Student: The site on our target, the bacterial divalent-cation tolerance protein CutA, has a tryptophan on one of its strands. What surrounds it, and what do we start with?

The target is: MEQAALVYTTWPSVVEAEAAGLALIEATLAACVNILPGMRSIYRWEGVVERAQETVMIVKTNTTRSDAVVAAVRARHPYKTPAIVVVPVTGGEPAYLAWIITETAE

The starting antibody Fv is: VH: EVQLLESGGGLVQPGGSLRLSCAASGFNFLSFDQMWVRQAPGKGLEWVSGIIINIDSIVYADSVKGRFTISRDNSKNTLYLQMNSLRAEDTAVYYCAYTTLHTHDMDGKAIWGQGTMVTVSS VL: DIQMTQSPSTLSASVGDRVTITCRASQSIFNFLAWYQQKPGKAPKLLIYKARRLESGVPSRFSGSGSGTEFTLTISSLQPDDFATYYCQQFDDGFTFGQGTKVEIK

Predicted complex (target, then binder):
């Protein structure tokens, strides 16, 4: 059964996120991408709390495409270990979810 | 290999204009903050203008606002600085610099050009 | 513009000395601070970024500390190669440098 999924990704720049997002749309791997520049992360690194500045791209796709999305994002990503996280969609507005499935068919 | 090559410096009279160029090669420059930094003879480093790559936003130092314009051409991997209404105090070596210091997962790097001399004199 | 104030402006030291240089920001810049070394006639060289992270290939006698508005560069045992001018740079908003600290042989 086909279901919607989100793929959460982070990028060093809005320009790189936009290029990757367009490529995913053109390859029919995503119905939509949302790109949010100016994200601040807070994390612990070697015992110290640090901050960073990054861009979030959220990919709206089909569970049947999610492995291909992960591979496509990794292939063009400038990080050695990029943040790429698949999030299952367990519900939502039915017509919107159906649209995601339709646009990522095949 | 990794290179930044500045050009466009020279001698110009006060009130004149120059356009500096910085050609980048050999690295993933779209992950980098991009900037112009100048150093007057015998003086310290002074930031002039930059692009905050995360948000693709242009910023200027107060001392050059309204007179200088930074731009880039991604198809040519080139950063520019258009300098108008030049003054004697703008005399300096101008460096371009690309840095990626801001992210969680990339190792920090700073790449500097060799500098190009701008002399503003009657 | 965020102002960066270094002290001292000039420092005389002998090989083997512990050297401390401070940098103060006019507002909080969190950990968005870098330290550079510059020798005459050469472009600056990155030493430390994010206040405490050592750049690859930089000797471990260099260390950085601080967050917010107060930052310190320490050279634990000064070597002949370390006689140079040192700059801090903030990269939170813009890319402002401190005025520099010249480390001279005593």
């Amino acid at each position: 059964m086909e279901q919607a999924a989100l793929v959460y990704t982070t990028w060093p720049s809005v320009v790189e996120a936009e290029a990757a997002g367009l490529a995913l749309i053109e390859a029919t791997l995503a119905a939509c991408v949302n790109i949010l520049p100016g994200m601040r992360s807070i994390y612990r690194w070697e015992g110290v709390v640090e901050r960073a500045q990054e861009t979030v791209m959220i990919v709206k796709t089909n569970t049947t495409r999610s492995d291909a999305v992960v591979a496509a994002v990794r292939a063009r990503h400038p990080y050695k270990t990029p943040a790429i996280v698949v999030v299952p969609v367990t519900g939502g507005e039915p017509a919107y979810l159906a649209w995601i499935i339709t646009e990522t068919a095949e | 290999e990794v290179q930044l090559l500045e050009s466009g410096g020279g001698l110009v009279q006060p009130g004149g204009s120059l356009r500096l160029s910085c050609a980048a090669s050999g690295f993933n420059f779209l992950s980098f903050d991009q900037m112009w930094v100048r150093q007057a003879p015998g003086k310290g480093l002074e930031w002039v203008s930059g692009i905050i790559i995360n948000i693709d936003s242009i910023v200027y130092a107060d001392s050059v606002k309204g007179r200088f314009t930074i731009s880039r051409d991604n198809s040519k991997n080139t950063l520019y600085l258009q300098m108008n209404s030049l003054r004697a105090e703008d005399t300096a070596v101008y460096y371009c610099a690309y840095t990626t210091l801001h992210t969680h997962d990339m190792d920090g790097k700073a790449i500097w050009g060799q500098g190009t001399m701008v002399t503003v004199s009657s | 513009d965020i102002q960066m104030t270094q002290s001292p402006s000039t420092l005389s030291a002998s090989v083997g000395d512990r050297v401390t240089i401070t940098c103060r920001a006019s507002q909080s810049i969190f950990n968005f601070l870098a330290w550079y070394q510059q020798k005459p006639g050469k472009a600056p060289k990155l030493l430390i970024y994010k206040a405490r992270r050592l750049e690859s290939g930089v000797p471990s006698r260099f260390s950085g500390s601080g967050s917010g508005t107060e930052f310190t560069l320490t050279i634990s045992s000064l070597q002949p190669d370390d006689f140079a001018t040192y700059y801090c740079q903030q990269f939170d908003d813009g890319f402002t440098f401190g005025q520099g600290t010249k480390v001279e042989i005593k």

Tutor: That is W45. The site's strands also carry R40, Y43 and the stretch from E50 to T55. Nearby are loops with P12, S13 and Y79, and a helix beginning at V14. Every structure here is computed, and every verdict on binding is drawn from those models, never from measurement. Numbering is sequential along each chain. Antibody residues carry VH or VL, and the others belong to CutA.

Student: In CDR-L2, VL K50 hydrogen-bonds to Y43. What does VL K50->V do?

Tutor: Predicted affinity falls. Valine finds no steady partner, and some VH contacts shift, with the backbone bond from VH H102 to Q53 among the losses. A short, nonpolar side chain probably cannot replace lysine's reach and hydrogen bond. The starting sequence remains the working design.

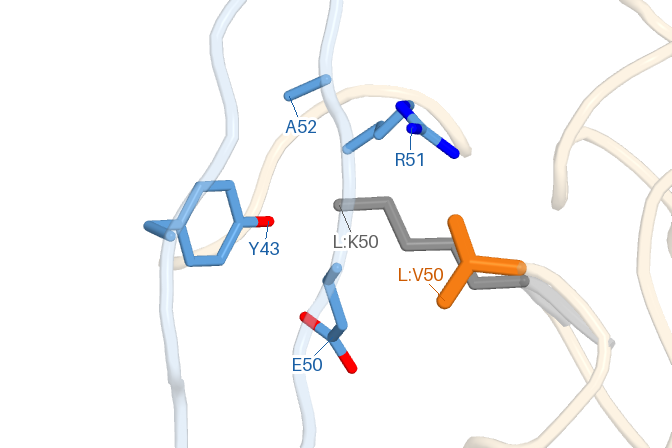
VL K50->V near Y43, E50, R51 and A52, with the old side chain gray, the new one orange and target residues blue. In every panel, a dashed line is a polar contact in that particular model; the text counts only contacts that most of the models share.

Student: VH H102, in CDR-H3, bonds to the backbone of P12, lies against Q53 and pairs with its backbone. How about VH H102->R?

Tutor: This variant ranks higher and becomes the working design. Arginine gives up the P12 bond, keeps the backbone pairing and adds a hydrogen bond to Q53, which its length and polar tip may favor. CDR-H2 also rearranges its bonds, so the gain may not be wholly local.

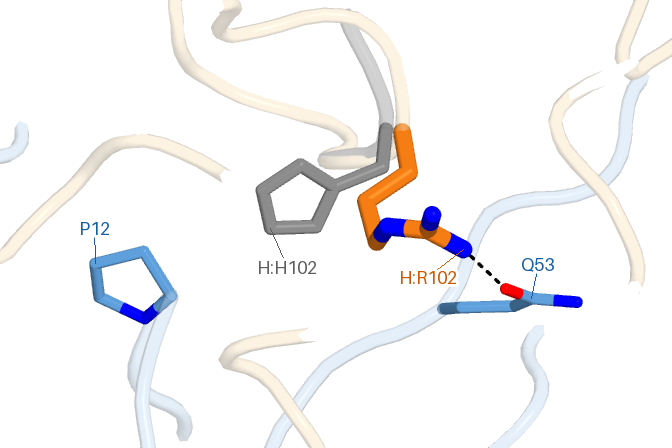
VH H102->R with target P12 and Q53.

Student: In CDR-L1, VL F30 rests against R40 and R51. And with VL F30->L?

Tutor: The swap is predicted to weaken binding, so phenylalanine stays. Leucine retains R51 but loses R40. In this pose, a flat ring may span the arginines better than a branched chain does.

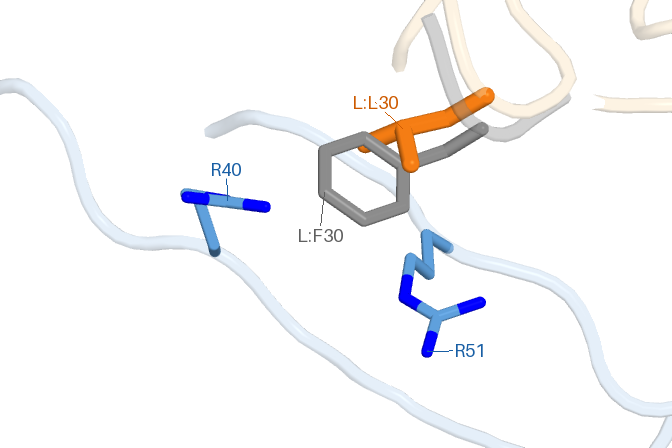
VL F30->L with target R40 and R51.

Student: VL R52 touches only V48. What comes of VL R52->W?

Tutor: The ranking is about level, and the swap is not kept. Tryptophan meets W45, E46, V48 and E50 and hydrogen-bonds to E50, yet the wider contact brings no clear predicted benefit. Touching more of the target does not guarantee a better design.

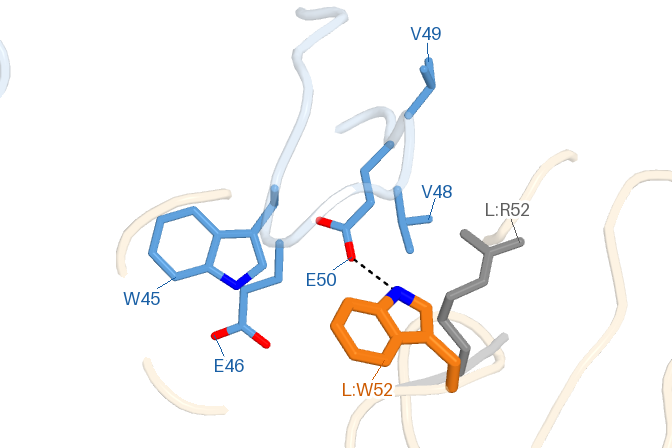
VL R52->W with target W45, E46, V48, V49 and E50.

Student: In CDR-H2, VH N54 now sits against Q53 and E54, with backbone bonds to G38 and T55. What about VH N54->S?

Tutor: It is predicted to improve binding, and serine joins the working design. Those contacts survive, and a hydrogen bond to Q53 appears, while VH R102, VL F32 and VL D92 each give up some contact with that glutamine. A smaller polar side chain plausibly fits better where the backbones come so close.

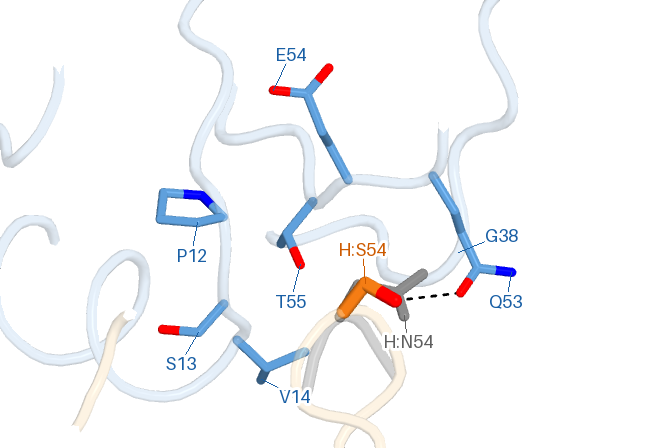
VH N54->S with target P12, S13, V14, G38, Q53, E54 and T55.

Student: VH D105 leans on Y79 and is close to the like charge of E54. How does VH D105->E fare?

Tutor: Predicted affinity is essentially unchanged, so aspartate stays. Glutamate holds on to Y79 and no longer sits close to E54. That suggests the repulsion costs little, or that something offsets its relief.

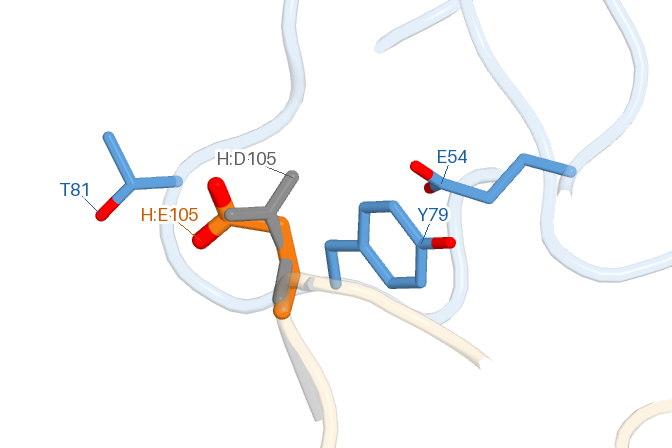
VH D105->E with target E54, Y79 and T81.

Student: VH I53 contacts P12 and S13 and pairs with the backbone of V14. What happens with VH I53->V?

Tutor: Predicted affinity rises, and we carry valine forward. It keeps S13 and the V14 bond but lets go of P12. Shedding one carbon may ease a tight fit while preserving the branched shape.

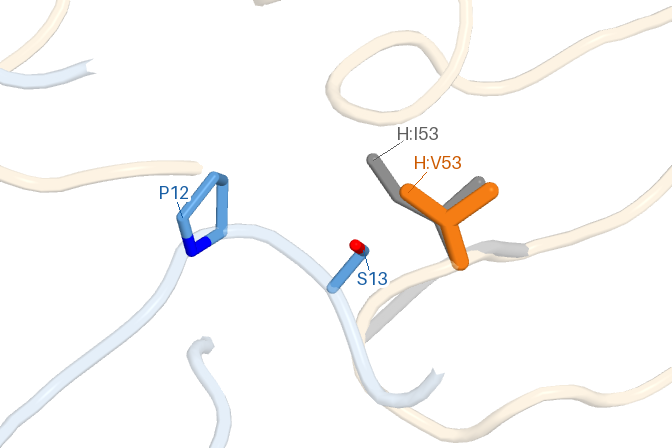
VH I53->V with target P12 and S13.

Student: VL N31 hydrogen-bonds to the backbone of R51. Does VL N31->D matter?

Tutor: It ranks about the same and is set aside. Aspartate also bonds to that backbone, while VL K50 gains a bond there and VL F32 regains Q53. Either small polar residue seems able to do the job.

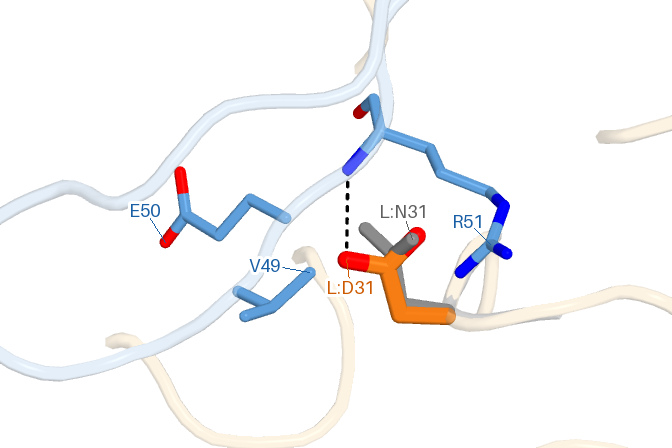
VL N31->D with target V49, E50 and R51.

Student: VL R53 hydrogen-bonds to Y43, lies along W45 and forms a salt bridge with E50. What of VL R53->F?

Tutor: This variant is far inferior by the score, and arginine stays. The ring touches W45 and E50 but supplies neither the hydrogen bond nor the salt bridge. VL N31 also shifts its bond from R51 to E50. Losing arginine's polar interactions is the likely cost.

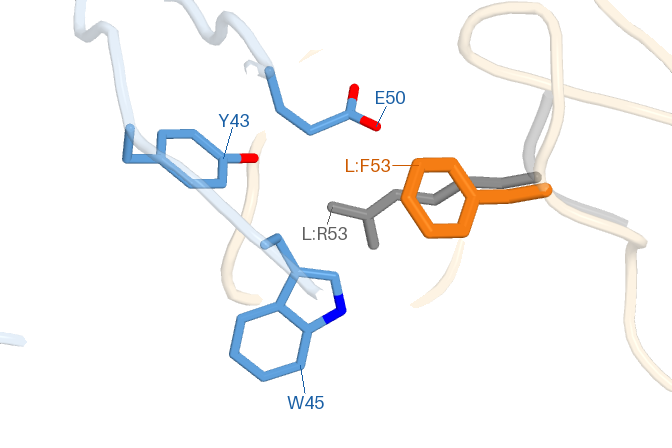
VL R53->F with target Y43, W45 and E50.

Student: In CDR-L3, VL D92 makes a salt bridge with R40. What if we take VL D92->E?

Tutor: There is no clear predicted change, so the working design stands. Glutamate makes the same bridge. The flexible arginine can presumably meet an acid of either length.

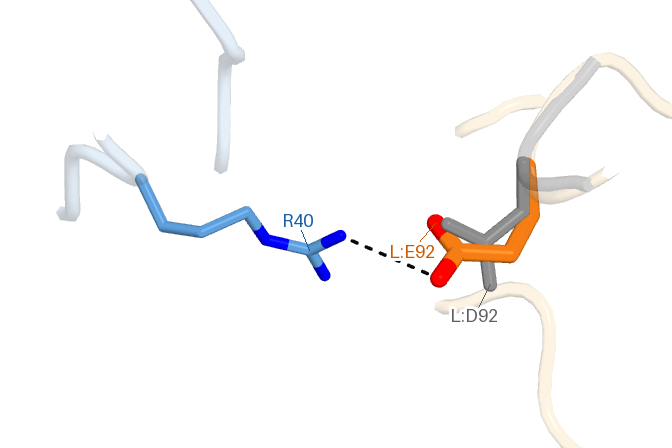
VL D92->E with target R40.

Student: VH M106 nestles against P12 and Y79. How about VH M106->L?

Tutor: The two are about equal by the score, and methionine is retained. Leucine touches the same residues, as one might expect from a hydrophobic side chain of similar size.

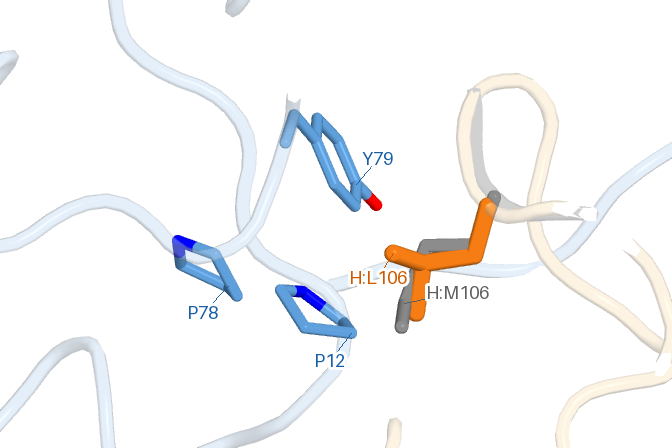
VH M106->L with target P12, P78 and Y79.

Student: Back at VL R53, with its links to Y43, W45 and E50, what does VL R53->V give?

Tutor: It is predicted to impair binding and is dropped. Valine only grazes E50, and a new salt bridge from VL R52 to E46 does not make up the difference. Both nonpolar replacements lose ground, which points to a need for arginine's charge and hydrogen bonding. The contacts do not explain why phenylalanine fares worse.

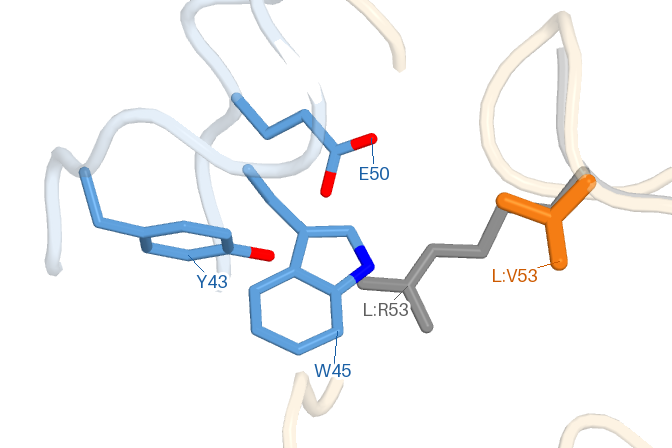
VL R53->V with target Y43, W45 and E50.

Student: VL F32 covers R40, R51 and A52. What is the outcome of VL F32->R?

Tutor: Predicted affinity falls sharply, so the ring stays. Arginine makes only faint contact with R51 and A52. The bond from VL N31 to R51 goes too, as does the bridge from VL D92 to R40. A positive charge between the target's arginines probably repels them and unsettles its neighbors.

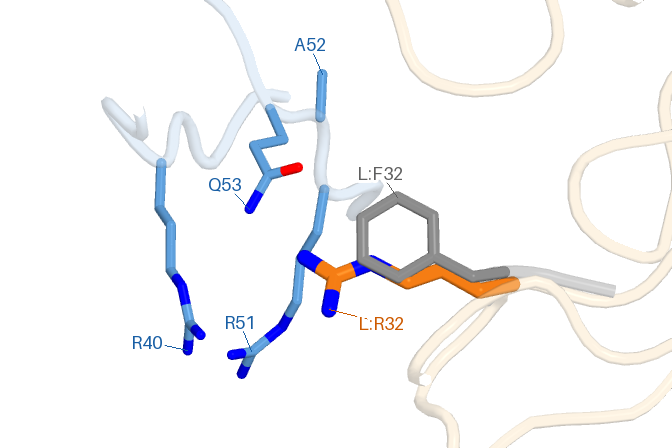
VL F32->R with target R40, R51, A52 and Q53.

Student: In the present working design, VL F30 touches just R51. What about VL F30->S?

Tutor: The ranking hardly moves, and we keep phenylalanine. Serine scarcely reaches R51, so that contact appears to be worth little. The earlier leucine swap takes away an R40 contact that this design already lacks, which could explain the difference, though the changed background leaves that uncertain.

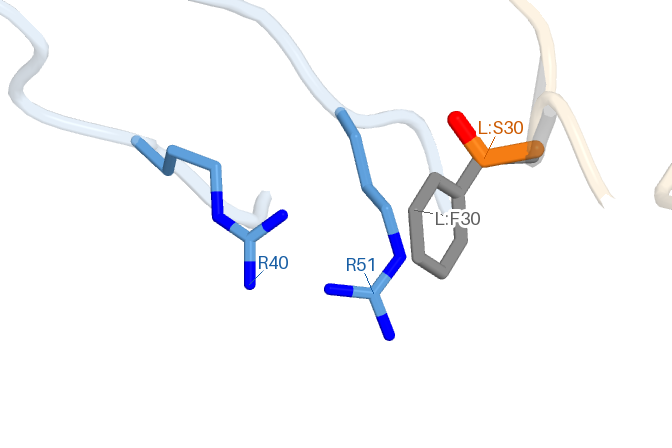
VL F30->S with target R40 and R51.

Student: Returning to VH M106, against P12 and Y79, what does VH M106->E do?

Tutor: Predicted binding holds about steady, and the swap is not adopted. Glutamate keeps Y79, loses P12 and bonds to the backbone of K80, while VH D105 leaves E54 and Y79. Since both leucine and glutamate are tolerated, this position seems not to demand a hydrophobic residue.

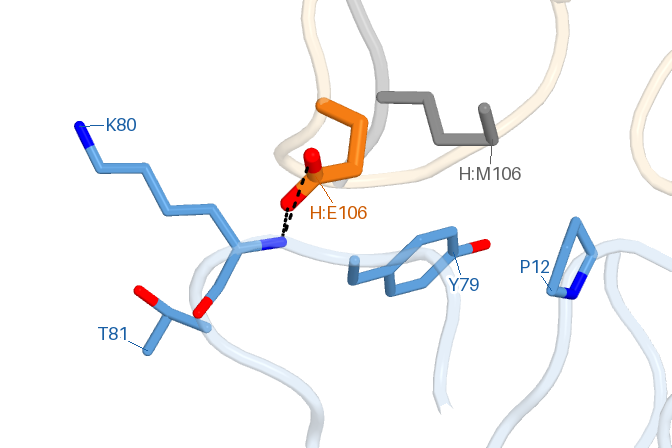
VH M106->E with target P12, Y79, K80 and T81.

Student: VH V53 touches S13 and pairs with the backbone of V14. How does VH V53->P compare?

Tutor: It ranks lower, leaving valine in place. Proline keeps both contacts, but VH S54 no longer rests against Q53, and VH I55 moves against G38 and Q53. The rigid ring may bend the loop into a less favorable shape.

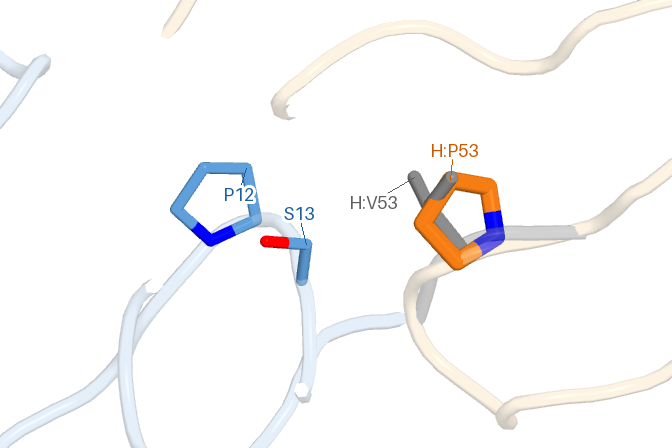
VH V53->P with target P12 and S13.

Student: And from the same contacts with S13 and V14, what about VH V53->Y?

Tutor: That is predicted to weaken binding greatly, so valine stays again. Tyrosine preserves those contacts and adds V15, so lost contacts at this residue are not the explanation. Crowding is a reasonable inference, since valine also outranks the larger isoleucine.

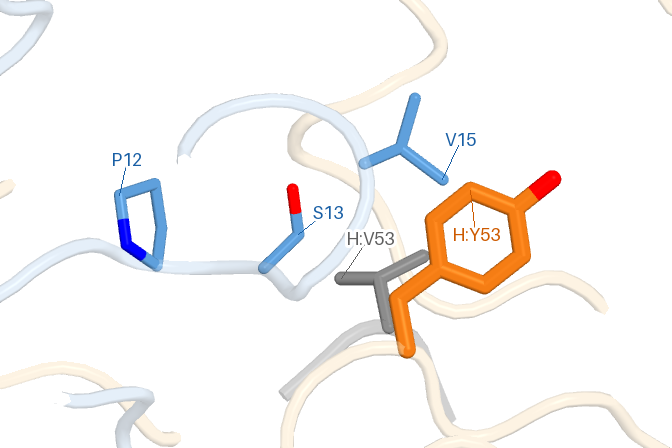
VH V53->Y with target P12, S13 and V15.

Student: VH T103 sits against P12 and E54. What follows from VH T103->K?

Tutor: The variant ranks far lower and is not kept. Lysine stays against P12 and bonds to its backbone, but loses E54 and forms no salt bridge with it. The long, charged side chain may simply not fit where compact threonine does.

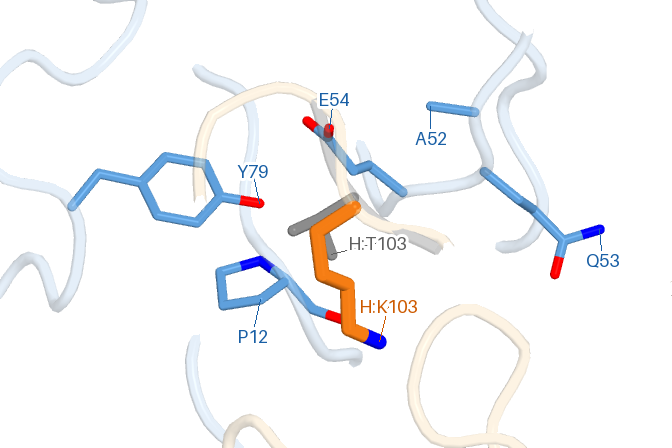
VH T103->K with target P12, A52, Q53, E54 and Y79.

Student: Which design comes out best overall?

Tutor: The one combining VH H102->R, VH N54->S and VH I53->V. It ranks far higher than the start, and its interface is predicted with confidence. VH R102 retains only its backbone pairing with Q53 in this model, so the arginine's own contribution is uncertain.

Its sequences are: VH: EVQLLESGGGLVQPGGSLRLSCAASGFNFLSFDQMWVRQAPGKGLEWVSGIIVSIDSIVYADSVKGRFTISRDNSKNTLYLQMNSLRAEDTAVYYCAYTTLRTHDMDGKAIWGQGTMVTVSS VL: DIQMTQSPSTLSASVGDRVTITCRASQSIFNFLAWYQQKPGKAPKLLIYKARRLESGVPSRFSGSGSGTEFTLTISSLQPDDFATYYCQQFDDGFTFGQGTKVEIK

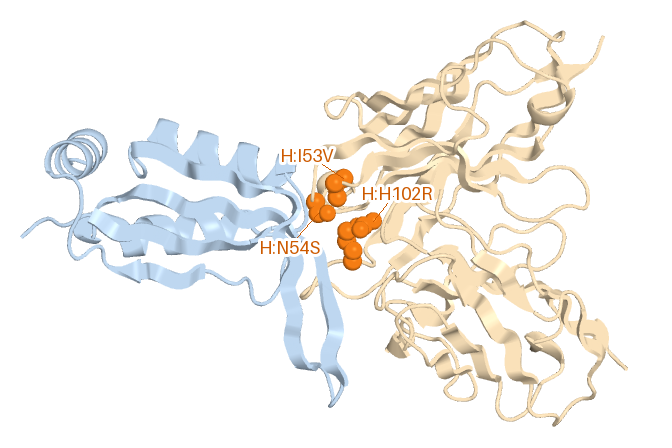
The whole final complex, with the target pale blue, the binder pale orange and the side chains that differ from the start as orange spheres.

Student: So what does CutA want from a binder?

Tutor: The predictions favor compact side chains where VH comes close to the target's backbone. That means valine at VH 53 beside S13 and V14, serine at VH 54 by G38, Q53 and T55, and threonine at VH 103 against P12 and E54. They also prefer arginine to histidine at VH 102.

On VL, they favor long, positive hydrogen-bond donors facing Y43: lysine at VL 50, and arginine at VL 53, which also meets W45 and E50. By R40 and R51, they favor phenylalanine at VL 32, with an acid of either length at VL 92. VL 31, VL 52, VH 105 and VH 106 accept the swaps tried without a clear gain, and the evidence at VL 30 is mixed.

The models argue against nonpolar replacements at VL 50 or VL 53, a positive charge at VL 32, bulk or proline at VH 53, and lysine at VH 103.